The target was the putative Se/S carrier protein-like domain-containing protein from Helicobacter.

Target sequence: MQKGYLLFFTTASAFEAEIVCKSLNLTFKLTPTPREFSSDCGIAIYFEVQNLQILQEALQEANIEFEMKIL

Starting nanobody (VHH) sequence: DVQLVESGGGLVQPGGSLRLSCAASGRTFSIDAQGWFRQAPGKEREFIGAIYVSDGSTYYALSEYGRFTISRDNSKNTLYLQMNSLRPEDTAVYYCAALVILDTDGGRLRRYWGQGTLVTVSS

Structure prediction before any mutation:
Amino acid sequence: MQKGYLLFFTTASAFEAEIVCKSLNLTFKLTPTPREFSSDCGIAIYFEVQNLQILQEALQEANIEFEMKIL
Amino acid sequence: DVQLVESGGGLVQPGGSLRLSCAASGRTFSIDAQGWFRQAPGKEREFIGAIYVSDGSTYYALSEYGRFTISRDNSKNTLYLQMNSLRPEDTAVYYCAALVILDTDGGRLRRYWGQGTLVTVSS
């Protein structure tokens, strides 16, 4: 189980990424961006996933700009 | 295809309330999520909140906590935004959006937008 945060440049991207996370049935939670990370967007997604590549590919295919911070 | 039409915008005094509507038509059975955005003059489009259609769960941007409520009437295919305690800085064009996931294993996403409805908060 891999855990981390998705960080975004815009709030629209956060909304779209949440929908992608829901479509993949991931464990996730929208949360304020942790203080130790960039503040380009005040909203982040905490996630837990078995295969990180599936999440990365889905976000890339959806044309969503993001940064990923693995815990 | 999905068509979205916003309504309910107008001029309102500070402290007032408005309810925006977003009527969806076309292939509405395919909508996975709907949301509200706004864009003030000279600013980037800002996310307000969203609802996931299958289970009705909602999410709000933290900056709007407590003043705005998103709901959906499934029988009318209509999304609502209830805005209370309005302030001059809430002046913006408000947009409804719908998202359709076309490929459940690949996350392919189709985006639909309405034309927007103007909300002006001014005395």
């Amino acid at each position: 189980m891999q855990k981390g945060y998705l960080l975004f440049f815009t709030t629209a991207s956060a909304f779209e990424a949440e929908i992608v996370c829901k479509s993949l049935n991931l464990t996730f939670k929208l949360t304020p961006t942790p203080r130790e990370f960039s503040s380009d967007c005040g909203i982040a997604i905490y996630f837990e996933v078995q295969n990180l590549q599936i999440l990365q590919e889905a976000l890339q295919e959806a044309n969503i700009e993001f940064e990923m911070k693995i815990l | 295809d999905v068509q979205l039409v916003e309504s309910g915008g107008g001029l309102v005094q500070p402290g007032g309330s408005l309810r925006l509507s977003c009527a969806a038509s076309g292939r509405t059975f395919s909508i996975d999520a709907q949301g509200w955005f706004r864009q003030a003059p000279g600013k980037e489009r800002e996310f307000i909140g969203a609802i996931y259609v299958s289970d009705g769960s909602t999410y709000y941007a933290l900056s709007e906590y407590g003043r705005f409520t998103i709901s959906r009437d499934n029988s009318k295919n209509t999304l609502y935004l209830q805005m209370n305690s309005l302030r001059p800085e809430d002046t913006a064009v408000y947009y409804c959006a719908a998202l359709v996931i076309l490929d459940t294993d690949g996350g392919r996403l189709r985006r639909y937008w309405g034309q927007g409805t103007l909300v002006t908060v001014s005395s």

Every structure and outcome described here was computed, and none was measured.

## Round 1: Gly35Lys

Gly35Lys, in the binder's CDR1 (numbering runs sequentially along each chain), was predicted to diminish binding relative to the starting design. The swap put a long, positively charged side chain where there had been none. Neither version could be placed reliably on the target, so contacts could not explain the difference. The starting sequence remained the working design, the best so far and the basis for the next swap.

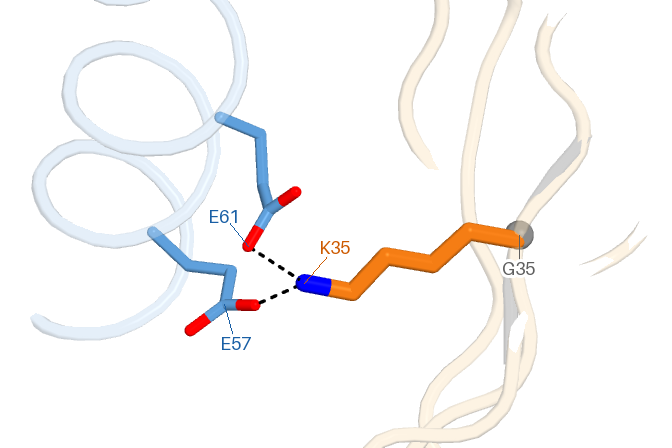
Gly35Lys with the old binder laid onto the new pose, showing the old residue in gray, the new one in orange, and target Glu57 and Glu61 in blue. In every panel, a dashed line is a polar contact in that particular model; some don't hold up in repeat predictions, and the text doesn't count them.

## Round 2: Thr104Tyr

In CDR3, Thr104Tyr was predicted to boost binding greatly. The nanobody, previously without a convincing placement, now settled with Tyr104 against Ser23 on a target helix. Tyrosine reaches farther than threonine and offers a broad, flat ring, which may have given the loop a surface to rest on, although this contact alone hardly explained so large a gain. Tyr104 was carried forward in the working design.

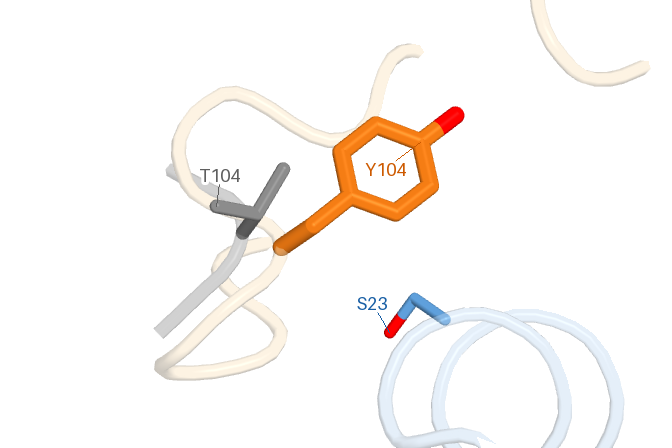
Thr104Tyr beside target Ser23.

## Round 3: Tyr52Arg

Tyr52Arg, in CDR2, sharply diminished predicted binding. In the working design, Tyr52 lay against Phe15, Glu18, Ile19 and Lys22 along the target helix and formed a hydrogen bond with Glu18. With arginine, no dependable binding arrangement emerged. Arginine could in principle pair with a glutamate, but it probably fitted the nonpolar part of this patch less well than a ring, and target Lys22 may have repelled it.

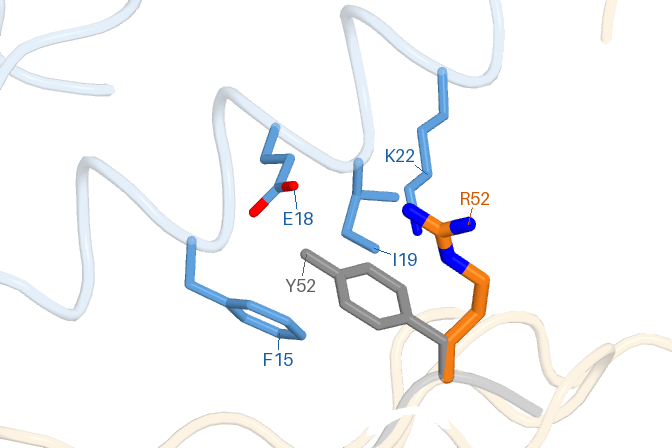
Tyr52Arg laid onto the earlier design's pose, with target Phe15, Glu18, Ile19 and Lys22.

## Round 4: Asp105Ser

Predicted binding was essentially unchanged by Asp105Ser in CDR3. The aspartate only grazed target Leu24 and Ile54, and serine did the same. Shortening the side chain and removing its negative charge thus seemed to matter little, as might be expected at the edge of an interface. The working design kept Asp105.

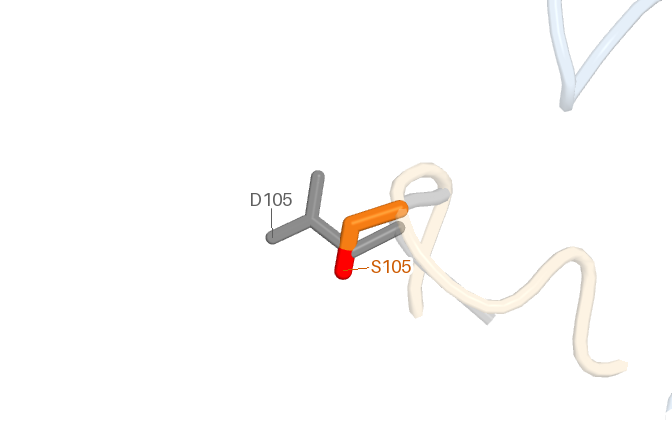
Asp105Ser, with no target residue near enough to be drawn.

## Round 5: Tyr52Gln

The CDR2 swap Tyr52Gln was predicted to diminish binding severely. The nanobody adopted a different pose, in which Gln52 touched target Thr11 and hydrogen-bonded to its backbone, away from tyrosine's patch around target Phe15 and Glu18. A new hydrogen bond need not mean a better interface: glutamine offered polar groups, but apparently could not replace the ring that supported the earlier arrangement. Tyr52 stayed.

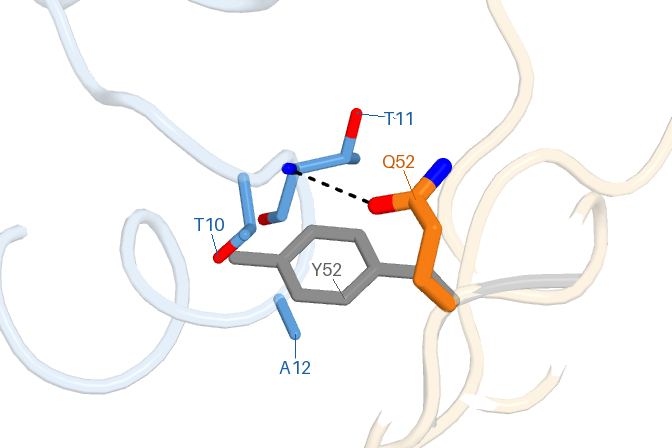
Tyr52Gln with the old binder laid onto the new pose, near target Thr10, Thr11 and Ala12.

## Round 6: Tyr52Ile

At the same position, Tyr52Ile greatly diminished modelled binding. The variant had no well-defined position on the target. Isoleucine is hydrophobic, which might suit target Phe15 and Ile19, but it is short and branched and has no hydroxyl to offer target Glu18. Hydrophobic character alone therefore seemed insufficient here, and the swap was dropped.

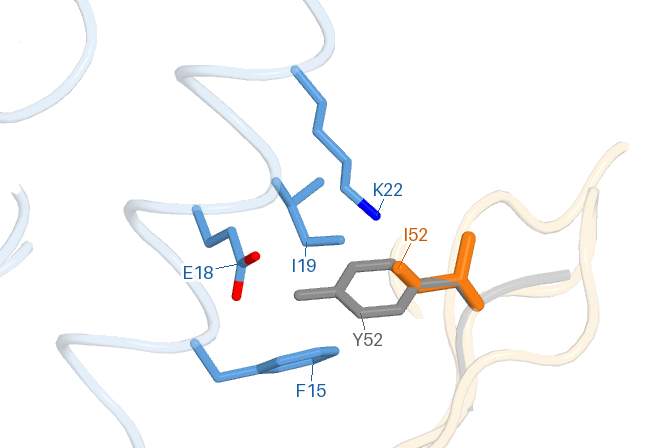
Tyr52Ile superimposed on the earlier design's pose, alongside target Phe15, Glu18, Ile19 and Lys22.

## Round 7: Arg108His

Arg108His, in CDR3, was predicted to diminish binding by a wide margin. Arg108 had rested against Glu61, on another target helix, and formed a salt bridge with it. With histidine, the nanobody's placement became uncertain. Histidine is shorter and mostly uncharged at neutral pH, so it probably could not sustain a charge pairing on which this working design relied. Arg108 was retained.

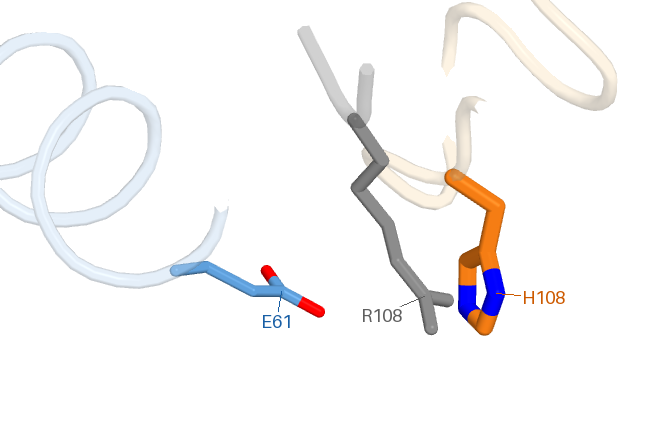
Arg108His laid onto the earlier design's pose, with target Glu61.

## Round 8: Arg111Thr

Further along CDR3, Arg111Thr strongly diminished computed binding. Arg111 had formed a salt bridge with target Glu16 and a hydrogen bond to the backbone of target Ala62, linking parts of the target that lie far apart in sequence. The threonine variant lacked a trustworthy pose and was set aside. A small, neutral side chain presumably had neither the reach nor the charge for that link.

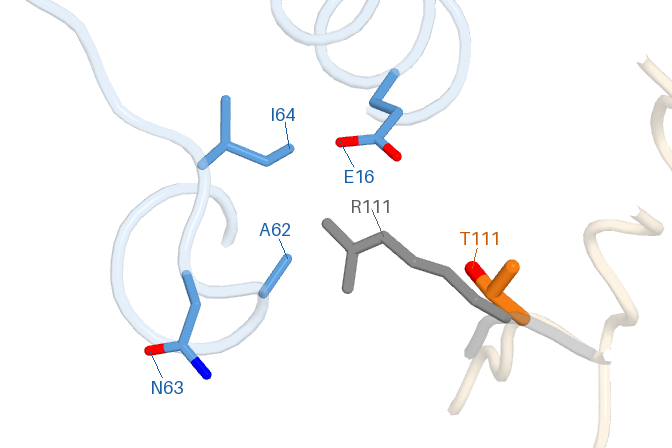
Arg111Thr on the earlier design's pose, with target Glu16, Ala62, Asn63 and Ile64.

## Round 9: Ile101Leu

The CDR3 swap Ile101Leu was predicted to diminish binding greatly. Ile101 had nestled against target Ile19 and Ser23, whereas the leucine variant could not be positioned with any assurance. The two side chains have the same atoms, but isoleucine branches closer to the backbone. That shape may have mattered for the fit or for the loop's conformation, though the contacts did not settle which. The working design kept Ile101.

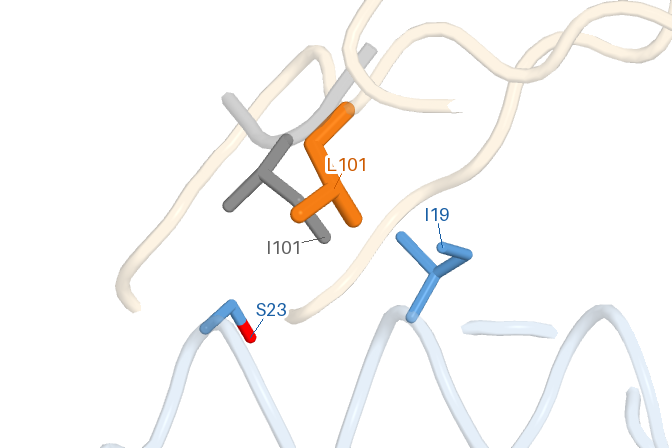
Ile101Leu with target Ile19 and Ser23.

## Round 10: Tyr52Asn

Back in CDR2, Tyr52Asn steeply diminished predicted binding and was not kept. The pose changed, leaving Asn52 just brushing target Thr11 in place of tyrosine's broad packing and its hydrogen bond to target Glu18. Charged, aliphatic and amide replacements had now all fared poorly, suggesting that this site favored a large ring with a polar tip. None of them separated the ring's contribution from the hydroxyl's.

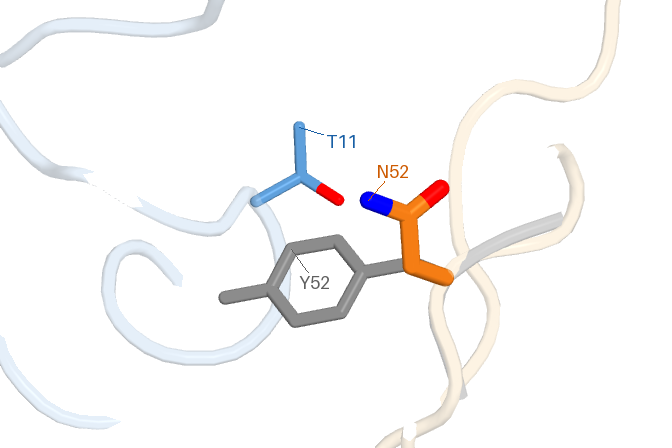
Tyr52Asn and target Thr11, with the old binder laid onto the new pose.

## Round 11: Arg111His

With Arg111His in CDR3, predicted binding was again much diminished. No reliable complex replaced the one in which Arg111 joined target Glu16 to the backbone of target Ala62. Histidine can donate a hydrogen bond, but its compact, usually neutral ring was probably a poor substitute for arginine's extended, charged tip. Arg111 remained in place.

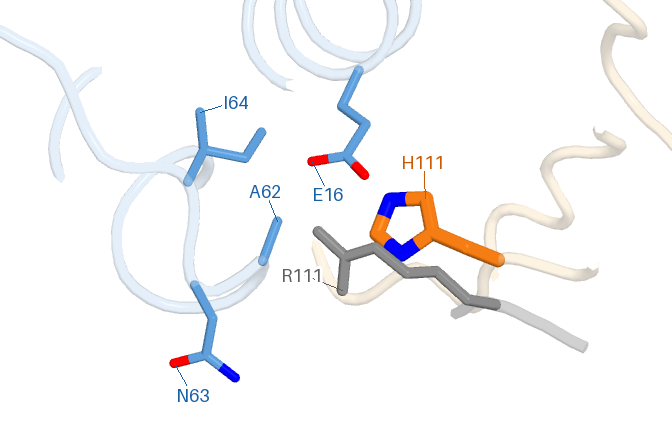
Arg111His with target Glu16, Ala62, Asn63 and Ile64.

## Round 12: Arg108Lys

Arg108Lys was predicted to diminish binding, though less drastically than histidine at this CDR3 position. Lysine preserved both the packing against target Glu61 and the salt bridge, so the contacts did not explain the loss. Keeping the positive charge may have softened the effect, while arginine's broader, flat end group may have offered better geometry. The working design was unchanged.

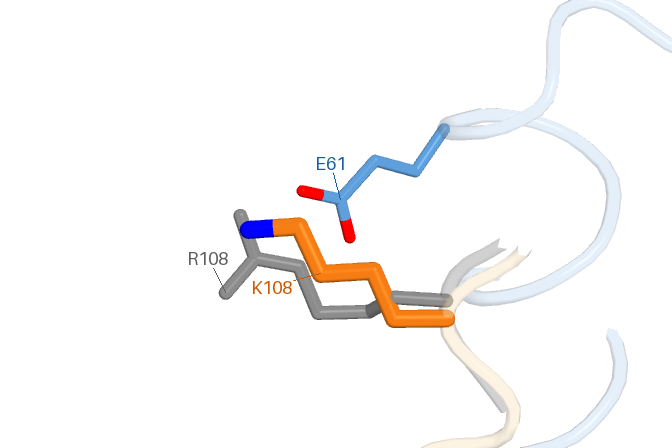
Arg108Lys beside target Glu61.

## Round 13: Arg108Asn

Arg108Asn heavily diminished modelled binding. Arginine's pairing with target Glu61 gave way to a complex too uncertain to interpret. Asparagine is short and neutral, and together with the histidine and lysine results, this suggested that a long, positive side chain helped hold this particular working design in place. The swap was discarded.

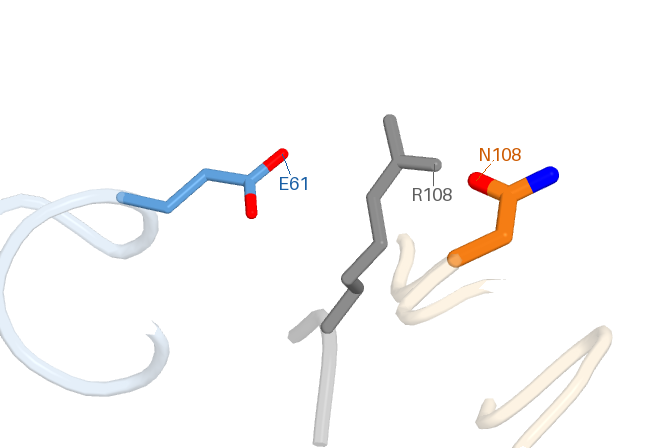
Arg108Asn superimposed on the earlier design's pose, with target Glu61.

## Round 14: Arg111Ile

In CDR3, Arg111Ile was predicted to diminish binding sharply. The variant found no convincing position on the target. An isoleucine side chain can form neither arginine's salt bridge to target Glu16 nor its hydrogen bond to the backbone of target Ala62. As with threonine and histidine, the likely problem was lost reach and charge, and Arg111 stayed.

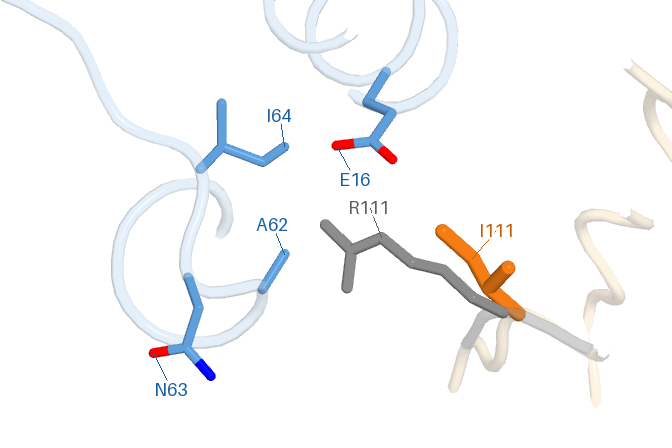
Arg111Ile laid onto the earlier design's pose, near target Glu16, Ala62, Asn63 and Ile64.

## Round 15: Leu99Tyr

Leu99Tyr, near the start of CDR3, was predicted to boost binding greatly. Leucine had touched only target Phe15. Tyrosine kept that contact, extended across target Glu16 and Ile19, and formed a hydrogen bond with Glu16. Its chemistry seemed well matched to a helix face where nonpolar and acidic residues sat side by side: the ring could cover the former while the hydroxyl engaged the latter. Tyr99 joined Tyr104 in the working design.

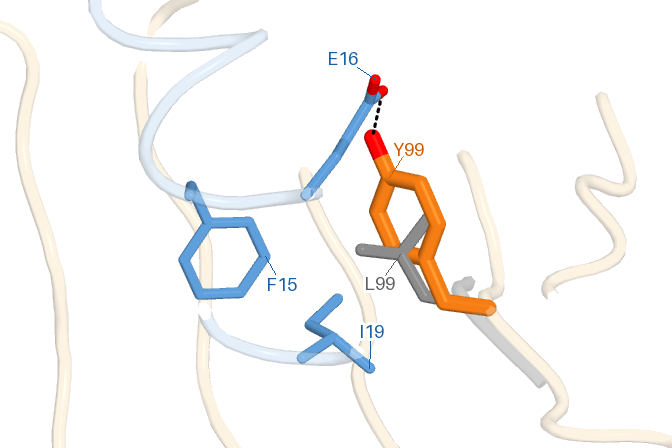
Leu99Tyr with target Phe15, Glu16 and Ile19.

## Round 16: Arg108Asn

Repeated with Tyr99 present, Arg108Asn left predicted binding about the same. The salt bridge to target Glu61 disappeared, and Asn108 made only glancing contact with that residue. The same swap had been very costly in round 13, and the two backgrounds differed only at binder position 99. Tyr99 had plausibly anchored the interface well enough to make this salt bridge dispensable, a reminder that a residue's value depends on the rest of the design. With no clear gain, the working design kept Arg108.

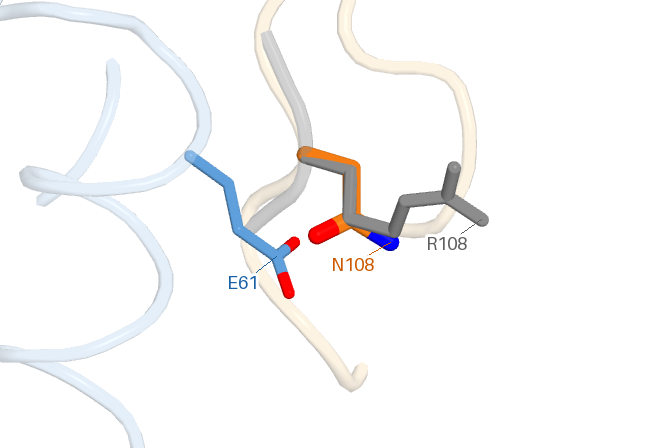
Arg108Asn beside target Glu61.

## Round 17: Gly107Trp

Gly107Trp, in CDR3, diminished predicted binding. Glycine had skimmed target Val20, Ser23, Leu24 and Ala58. Tryptophan pressed against target Leu24, but the binder's Tyr104 lost its contact with target Ser23. The bulky ring, or the loss of glycine's backbone flexibility, may have shifted the loop, so that a local gain in packing came at a neighbor's expense. Gly107 was retained.

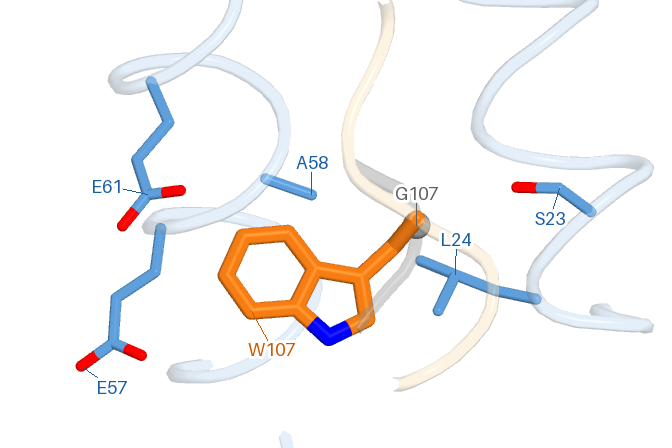
Gly107Trp with target Ser23, Leu24, Glu57, Ala58 and Glu61.

## The final design

The best design of the series carried Thr104Tyr and Leu99Tyr. Its predicted binding was far better than that of the start, and its interface was modelled with confidence.

Final sequence: DVQLVESGGGLVQPGGSLRLSCAASGRTFSIDAQGWFRQAPGKEREFIGAIYVSDGSTYYALSEYGRFTISRDNSKNTLYLQMNSLRPEDTAVYYCAAYVILDYDGGRLRRYWGQGTLVTVSS

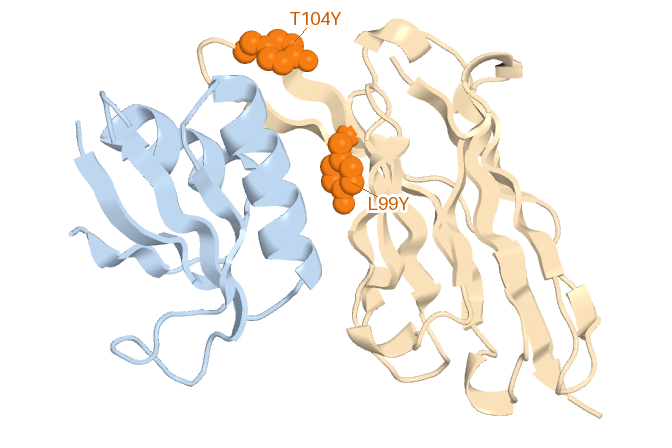
The whole final complex, with the target in pale blue, the binder in pale orange, and the side chains from Leu99Tyr and Thr104Tyr as orange spheres.

The predictions favored a binder that covered the target helix from Thr11 to Ser23 with aromatic and aliphatic side chains while pairing with its glutamates. Tyrosine suited binder positions 52 and 99, where the rings met target Phe15 and Ile19 and hydrogen bonds reached target Glu18 and Glu16, respectively. Near target Ser23, the preferred binder residues were Tyr104 and Ile101. The binder's Ala33, Phe37, Phe47, Ala50, Tyr59 and Leu109 completed the packing, although none was varied.

Among the binder's charged residues, the predictions favored arginine at 111, spanning target Glu16 and the backbone of target Ala62. Arginine also suited binder position 108, opposite target Glu61, but mattered much less once Tyr99 was present, and position 105 tolerated serine. The binder changes to avoid, by these predictions, were removing the ring at 52, shortening and neutralizing 111, moving the branch at 101, adding lysine at 35, and placing a bulky side chain at 107.